The target is the putative acyl carrier protein AcpP from Magnetospira sp.

Target sequence: MSQETMETEVRHLLAAIIDTDAAALTPEAAINSFPGWDSFAHMNIMMMLNETFQVPIDETTIIRCTSLSGILEMLKT

Starting antibody Fv, its heavy chain (HC) and light chain (LC) each numbered sequentially: VH: EVQLVQSGAEVKKPGSSVKVSCKASGYTFTDYYIHWVRQAPGQGLEWIGYINPKRDNTKYAQKFQGRVTLTSDKSTSTAYMELSSLRSEDTAVYYCARLDLSHLTMDVWGQGTTVTVSS VL: DIQMTQSPSSLSASVGDRVTITCRASEHIFHALSWYQQKPGKVPKLLIYNINKLHEGVPSRFSGSGSGTDFTLTISSLQPEDVATYYCQHHLSAPLTFGQGTRLEIK

Predicted starting complex, target first:
């Protein structure tokens, strides 16, 4: 999967989980500051990252994936 | 030991409001979301919305936006649902349920509160 | 909004039968699928979370399967106490819609 395709897919999935337009998600969009991105949405986001990109769910990843930019950085190998 | 106990049945006229309480015990109230679900007679379950007592943030189904208000009181471990501008279609049993963030499921339900809206 | 469609709406089966109930989501919901049981006159009770994980205290004759958009609840050997209405629900995003329910009766 190309980097551009991955970013587009991540934005689309986040927008669906948060219930927002994908265009509204700037790199700074983050838990408890972006509308709709609360702890409930965040746990759904972590589940999606785990299933789609094999990101483990633990204390470290839950904290590192708290913004769009943090998620995209995590997904770079 | 974990319990959610709801307020008693209500009979209301169209156009009025109802406020249902949901008192939690046996766990740390602020660690769990409270969801509200209703069930009209002979019908299925319908999700209304949730509140996070820790931050007081809420989310509502679009259908109820503008008519429902969810609140909580940390000092009494009680959540509240207020539904305004009642119509006969709002006749239902209203449940509160706590949501476990680790599994994202409603693992404990209140006993339900029957709200009857009639003229 | 994600719609959850259950099939069948109702069914009758004999004690000991294998029973299956299906649930289809209108969009991919990952593992965000749970099953609830509501016995007549009772409050709903969680049976299965994350598609196939049994909630504490749920008998092992209940199981869940599926992925993406298509999910199944199975009762391997129906018991008299399993008379209930069964609901699937997704929790991926608000609104957290339920399926319309499947009413299960004993013949």
């Amino acid at each position: 999967m190309s980097q551009e395709t991955m970013e587009t897919e991540v934005r689309h999935l986040l927008a669906a989980i948060i219930d927002t337009d994908a265009a509204a998600l700037t790199p700074e969009a983050a838990i408890n500051s972006f509308p709709g991105w609360d702890s409930f949405a965040h746990m759904n986001i972590m589940m999606m990252l785990n299933e789609t990109f094999q990101v483990p769910i633990d204390e470290t990843t839950i904290i590192r994936c708290t913004s769009l930019s943090g998620i995209l950085e995590m997904l770079k190998t | 030991e974990v319990q959610l106990v709801q307020s008693g049945a209500e009979v209301k006229k169209p156009g009025s409001s109802v406020k249902v309480s949901c008192k939690a015990s046996g766990y740390t109230f602020t660690d769990y979301y409270i969801h509200w679900v209703r069930q009209a007679p002979g019908q299925g379950l319908e999700w209304i919305g949730y509140i996070n007592p820790k931050r007081d943030n809420t989310k509502y189904a679009q259908k109820f936006q503008g008519r429902v208000t969810l609140t909580s009181d940390k000092s009494t471990s009680t959540a509240y649902m207020e539904l305004s501008s009642l119509r006969s279609e709002d006749t239902a049993v209203y449940y509160c349920a706590r949501l476990d963030l680790s599994h994202l499921t409603m693992d404990v339900w209140g006993q339900g509160t029957t709200v009857t809206v009639s003229s | 909004d994600i719609q959850m469609t259950q099939s069948p709406s109702s069914l009758s089966a004999s004690v000991g039968d294998r029973v299956t109930i299906t649930c289809r989501a209108s969009e991919h919901i990952f593992h965000a699928l749970s099953w609830y049981q509501q016995k007549p006159g009772k409050v709903p009770k969680l049976l299965i979370y994350n598609i196939n994980k049994l909630h504490e205290g749920v008998p092992s004759r209940f199981s869940g399967s599926g992925s993406g958009t298509d999910f199944t609840l199975t009762i391997s050997s129906l018991q008299p106490e399993d008379v209930a209405t069964y609901y699937c629900q997704h929790h991926l995003s608000a609104p957290l819609t339920f399926g319309q329910g499947t009413r299960l009766e004993i013949k």

All structures and outcomes described here come from computational prediction, and none reflects a measured affinity.

The first round substitutes HC L99F in CDR-H3, and the variant's affinity is estimated to be lower than that of the template, the best design so far. The leucine packs against target F40, whereas the phenylalanine finds no stable contact and the antibody adopts a different pose. The ring may be too bulky for the space beside F40. The substitution is not kept.

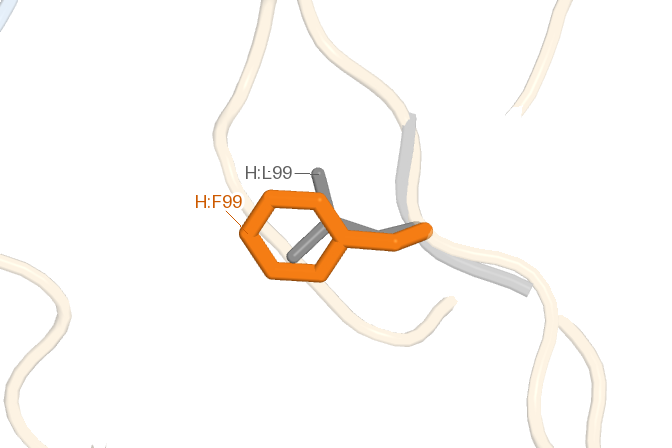
HC L99F, with the old binder overlaid on the new pose and no target residue near enough to draw; close-ups show old side chains in gray, new ones in orange and target residues in blue. Here and below, any dashes link polar atoms that lie close in one sampled model; the text counts only contacts that most of the models share.

The predicted outcome of HC Y50I, in CDR-H2, is a large loss of target engagement. The tyrosine hydrogen-bonds to target D38 and packs against F40, and isoleucine preserves only the packing. The pose shifts, and HC Y33 loses its hold on target D38 and the S39 backbone. New contacts, including a salt bridge from HC K59 to target D38, do not compensate. Hydrophobic contact alone seems insufficient here, and the tyrosine stays.

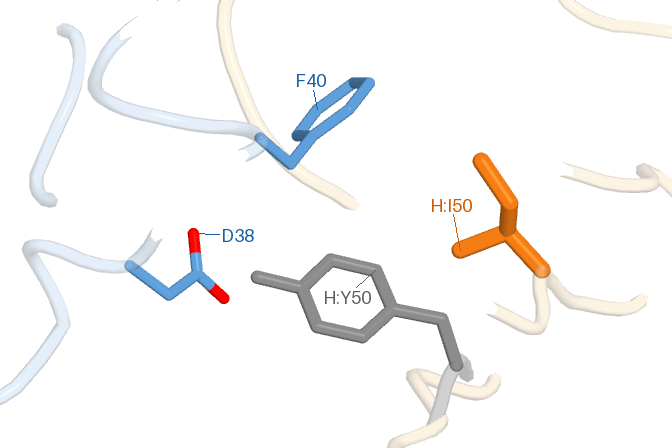
HC Y50I with target D38 and F40.

With LC L96M, in CDR-L3, predicted affinity is retained at about the template's level. Methionine packs against target F40 as leucine does, although HC Y33 stops packing against target S39. A flexible hydrophobic chain of similar size apparently serves the same purpose, but without a gain it is not adopted.

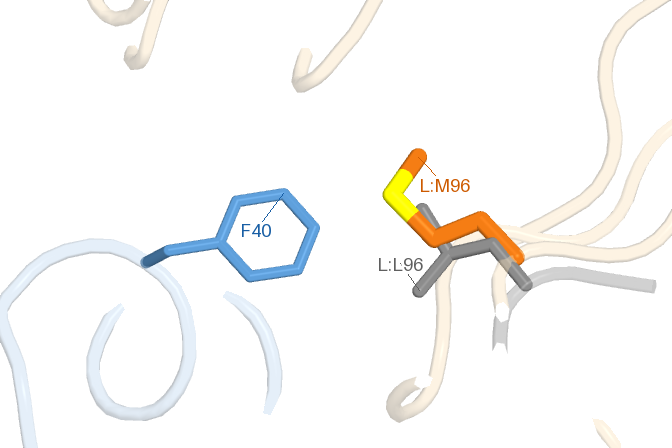
LC L96M with target F40.

HC Y50N is predicted to be detrimental to binding. Although polar, asparagine keeps neither the hydrogen bond to target D38 nor the packing against F40. The pose again shifts, and HC Y33 loses contacts with target D38 and S39. Together with the isoleucine result, this suggests that the position needs tyrosine's reach as well as its polar tip. The template is unchanged.

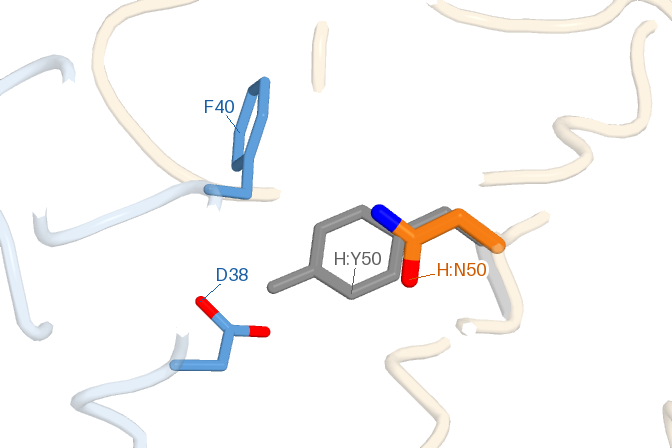
HC Y50N with target D38 and F40.

When HC R55H is introduced into CDR-H2, modelled binding holds steady. Arginine lies against N32 in a target loop, while the shorter histidine makes no lasting contact. That interaction therefore appears to contribute little. With no advantage to the substitution, arginine remains.

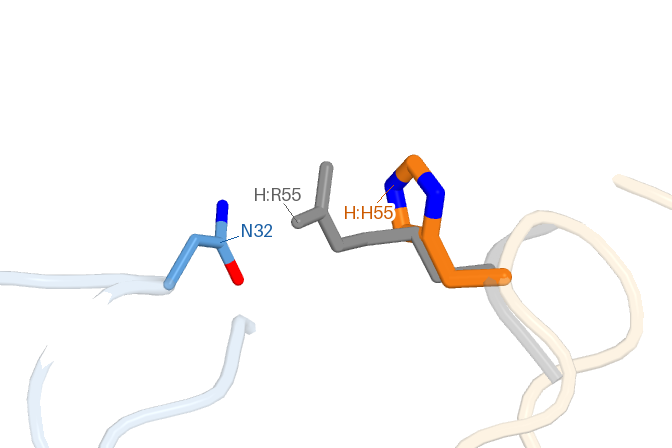
HC R55H with target N32.

The affinity of the HC Y33G variant, altered in CDR-H1, is estimated to be far below the template's. This tyrosine packs against target D38, S39 and F40, and hydrogen-bonds to D38 and to the backbone of the other two. Glycine removes the side chain entirely, and the complex can no longer be modelled with confidence. Y33 is kept, and probably anchors the antibody where the target's loop enters a helix.

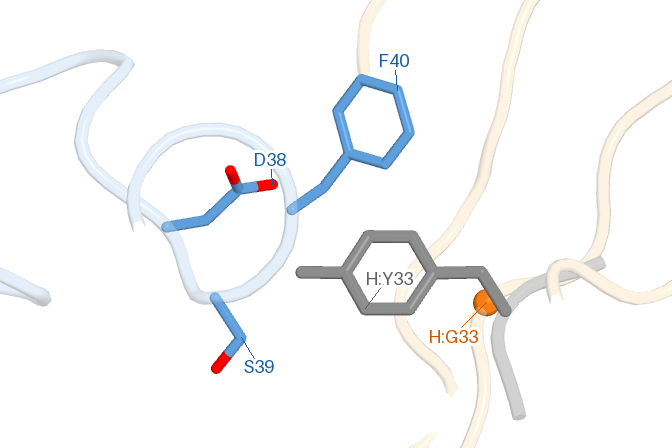
HC Y33G, overlaid on the earlier design's pose, with target D38, S39 and F40.

For HC L101F, in CDR-H3, the computed outcome is a large loss of engagement. Leucine rests against target S39 and F40, but with phenylalanine no reliable pose emerges. Both side chains are hydrophobic, so the difficulty plausibly lies in the ring's size or flat shape. The substitution is discarded.

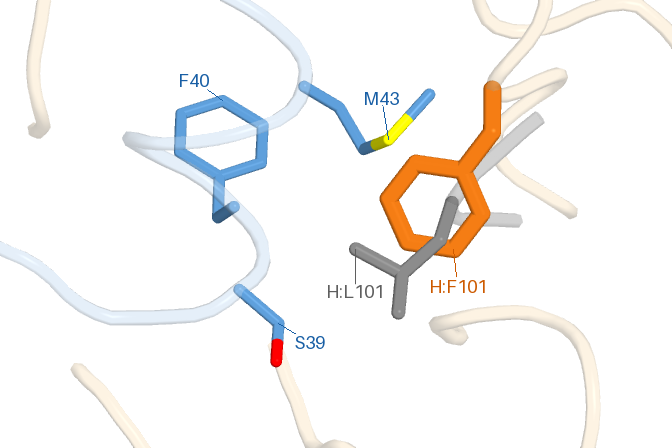
HC L101F with target S39, F40 and M43.

HC L104W, further along CDR-H3, leaves predicted affinity greatly diminished. The leucine fits against F40, M43 and N44 on one face of a target helix. The tryptophan variant cannot be placed confidently on the target, perhaps because the indole crowds that surface. Leucine stays in the template.

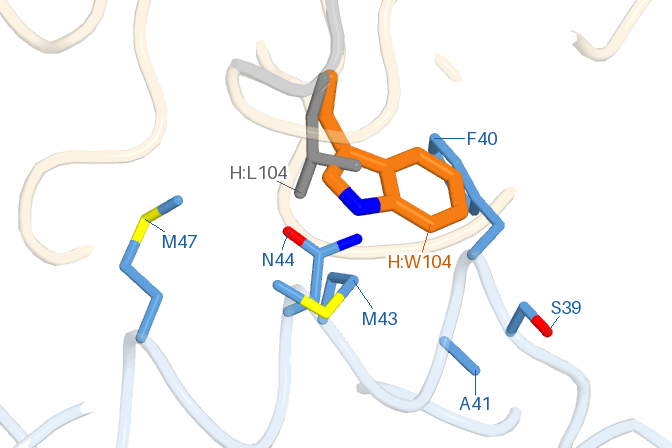
HC L104W, overlaid on the earlier design's pose, with target S39, F40, A41, M43, N44 and M47.

Relative to the template, LC L96I is expected to be strongly detrimental to binding. Where leucine packs against target F40, its isomer yields no dependable model of the complex. Since methionine is tolerated, branching next to the backbone may be what this site cannot accommodate. The substitution is dropped.

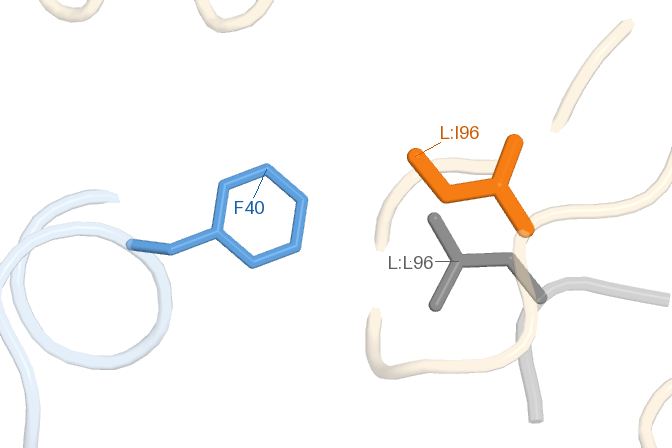
LC L96I with target F40.

When HC K54E is introduced into CDR-H2, predicted binding improves. Neither lysine nor glutamate maintains a contact with the target, so the contacts do not explain the gain. An indirect effect of the charge reversal on the loop is possible but unproven. This variant becomes the template.

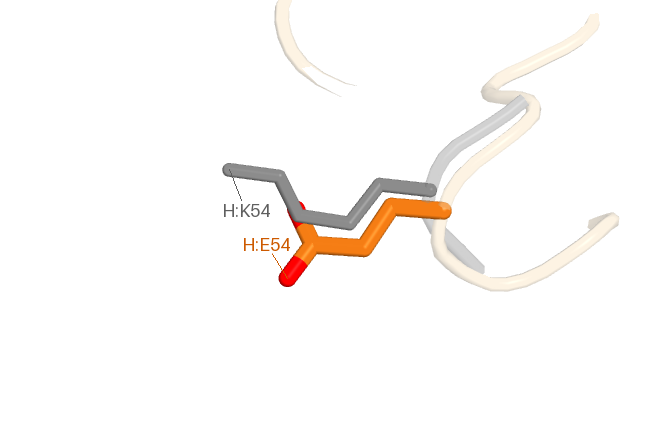
HC K54E, with no target residue near enough to draw.

The HC L101N variant's affinity is estimated to be much lower than that of the new template. Asparagine gives up leucine's packing against target S39 and F40 and touches M43 instead. HC L104 and LC H91 gain contact with target M47, but HC Y33 loses its interactions with target D38 and the S39 backbone. With both an aromatic and a polar replacement faring poorly, the site seems to prefer an aliphatic side chain, and leucine is retained.

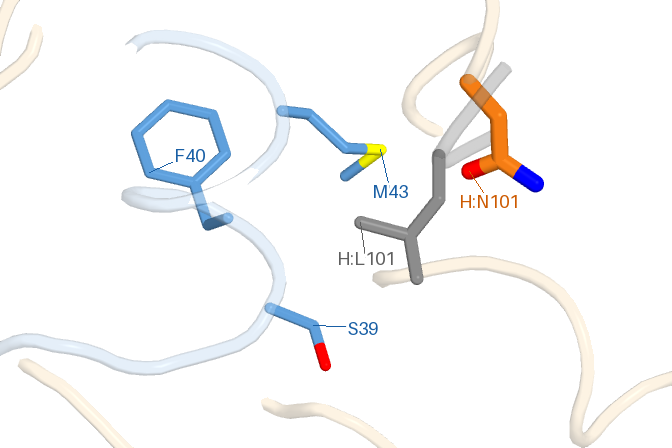
HC L101N with target S39, F40 and M43.

The predicted outcome of HC L99V is an improvement in engagement. Valine still packs against target F40, and the surrounding contacts rearrange. HC H35 now reaches F40 and LC L92 packs against target N44, while HC L101 leaves F40 and HC L104 leaves N44. A smaller side chain may let F40 settle better between the loops, which would also fit the loss seen with phenylalanine. The substitution joins HC K54E in the template.

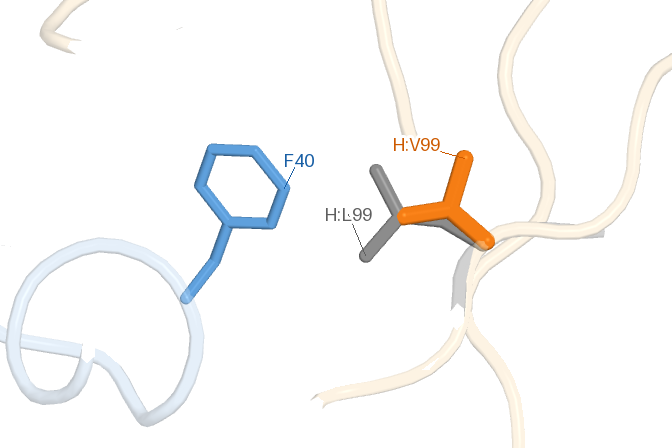
HC L99V with target F40.

With HC L104Q, computed affinity falls far below the template's. Leucine's contacts with target F40 and M43 disappear, and glutamine lies against target A16 in a different pose. A polar amide is probably a poor partner for those two hydrophobic residues, and the tryptophan result suggests that size matters too. Leucine is kept.

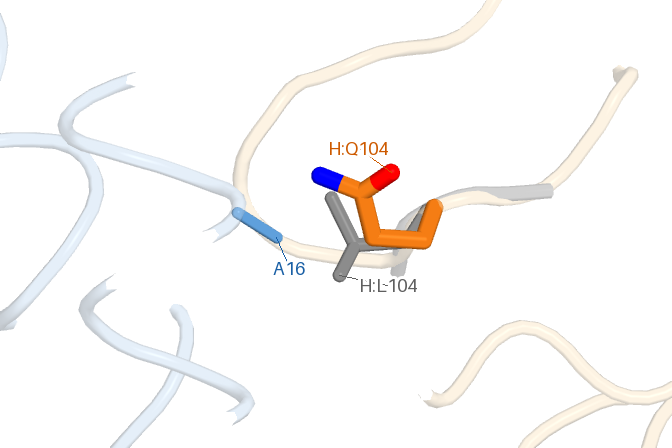
HC L104Q, with the old binder overlaid on the new pose, and target A16.

HC H35D, in CDR-H1, is predicted to be neutral for binding. Aspartate does not sustain the histidine's contact with target F40. However, LC H91 now packs against F40 and HC K59 forms a salt bridge with target D38, which may offset the loss. The histidine appears dispensable, although the substitution is not carried forward.

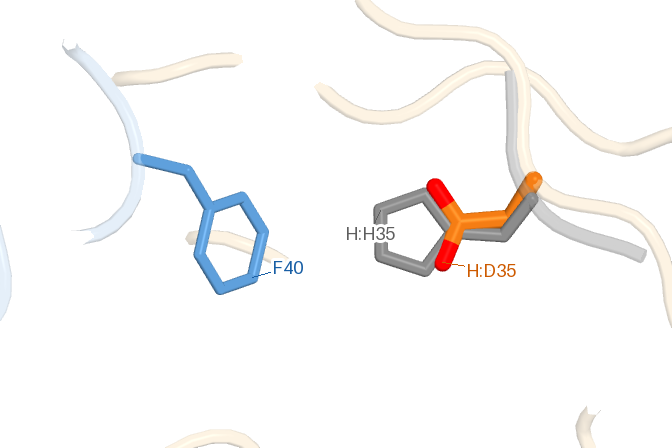
HC H35D with target F40.

When HC Y50L is introduced, modelled binding declines sharply. Leucine has no hydroxyl to replace tyrosine's hydrogen bond to target D38, and the variant has no convincing pose in which to assess its packing against F40. As with isoleucine and asparagine, offering only part of tyrosine's chemistry seems inadequate. The template stands.

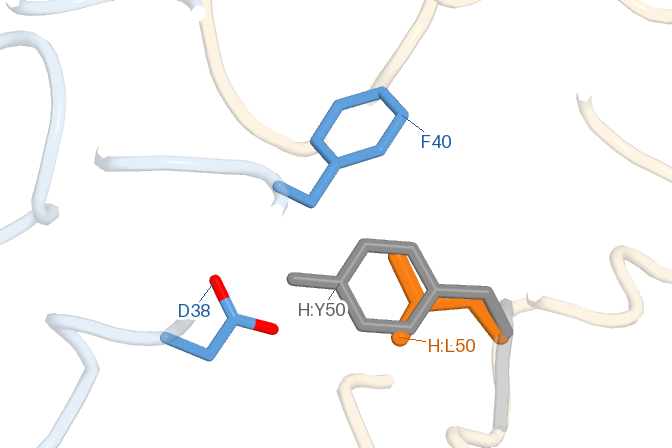
HC Y50L, overlaid on the earlier design's pose, with target D38 and F40.

The HC Y33N variant's affinity is estimated to be lower than the template's. Asparagine only grazes target F40, losing the tyrosine's hydrogen bonds to D38 and the backbone of S39 and F40. HC Y50 gains packing against target D38 and HC R55 a hydrogen bond to target N32, without making up the difference. Like glycine, asparagine presumably lacks the length and surface that this site needs, and the tyrosine is retained.

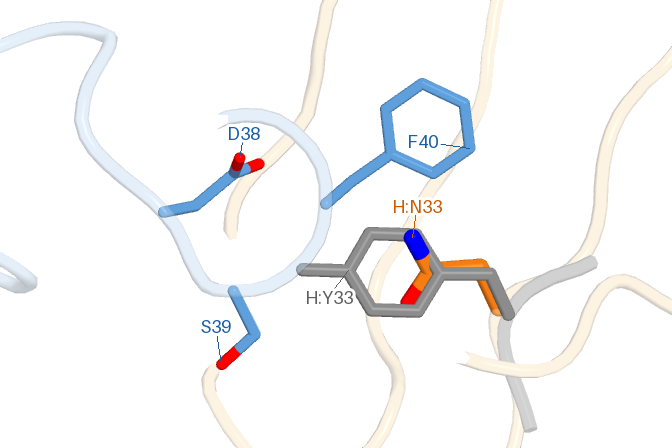
HC Y33N with target D38, S39 and F40.

The best design overall carries HC K54E and HC L99V. Its interface is modelled with confidence, and it is predicted to bind far better than the starting antibody.

Final sequence: VH: EVQLVQSGAEVKKPGSSVKVSCKASGYTFTDYYIHWVRQAPGQGLEWIGYINPERDNTKYAQKFQGRVTLTSDKSTSTAYMELSSLRSEDTAVYYCARVDLSHLTMDVWGQGTTVTVSS VL: DIQMTQSPSSLSASVGDRVTITCRASEHIFHALSWYQQKPGKVPKLLIYNINKLHEGVPSRFSGSGSGTDFTLTISSLQPEDVATYYCQHHLSAPLTFGQGTRLEIK

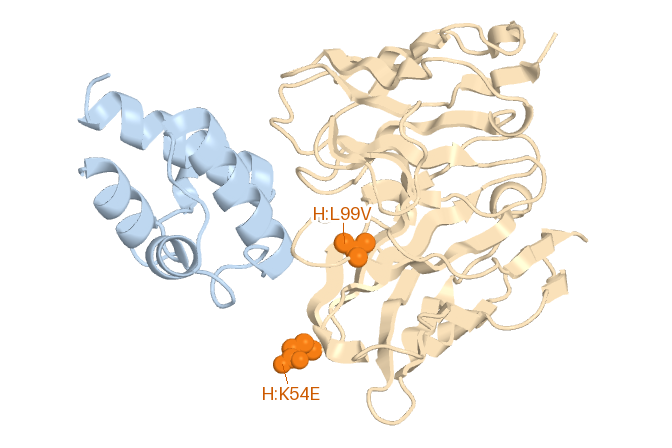
The whole final complex, with the target in pale blue, the binder in pale orange and the side chains that differ from the start as orange spheres.

The predictions favor a binder that surrounds target F40 while hydrogen-bonding to the neighboring D38. Tyrosines at HC 33 and HC 50 do both, and HC N57 adds a hydrogen bond to D38. Around F40, S39 and M43 of the target, modest hydrophobic side chains fare best: valine at HC 99, leucine at HC 101 and HC 104, and leucine or methionine at LC 96. Glutamate is favored over lysine at HC 54 for reasons that remain unclear, while HC 35 and HC 55 each tolerate the replacement tried.

The light chain extends the modelled interface across the target's helices. LC F30 packs against target M47, M48 and E51, LC H31 hydrogen-bonds to E51, the backbones of LC H91 and L92 hydrogen-bond to target N44, and LC L92 and S93 cover target I17. None of these positions is varied, so their preferences are untested. The predictions argue against replacing either tyrosine with a smaller residue, placing aromatic rings at HC 99, 101 or 104, introducing polar amides at HC 101 or 104, and using isoleucine at LC 96.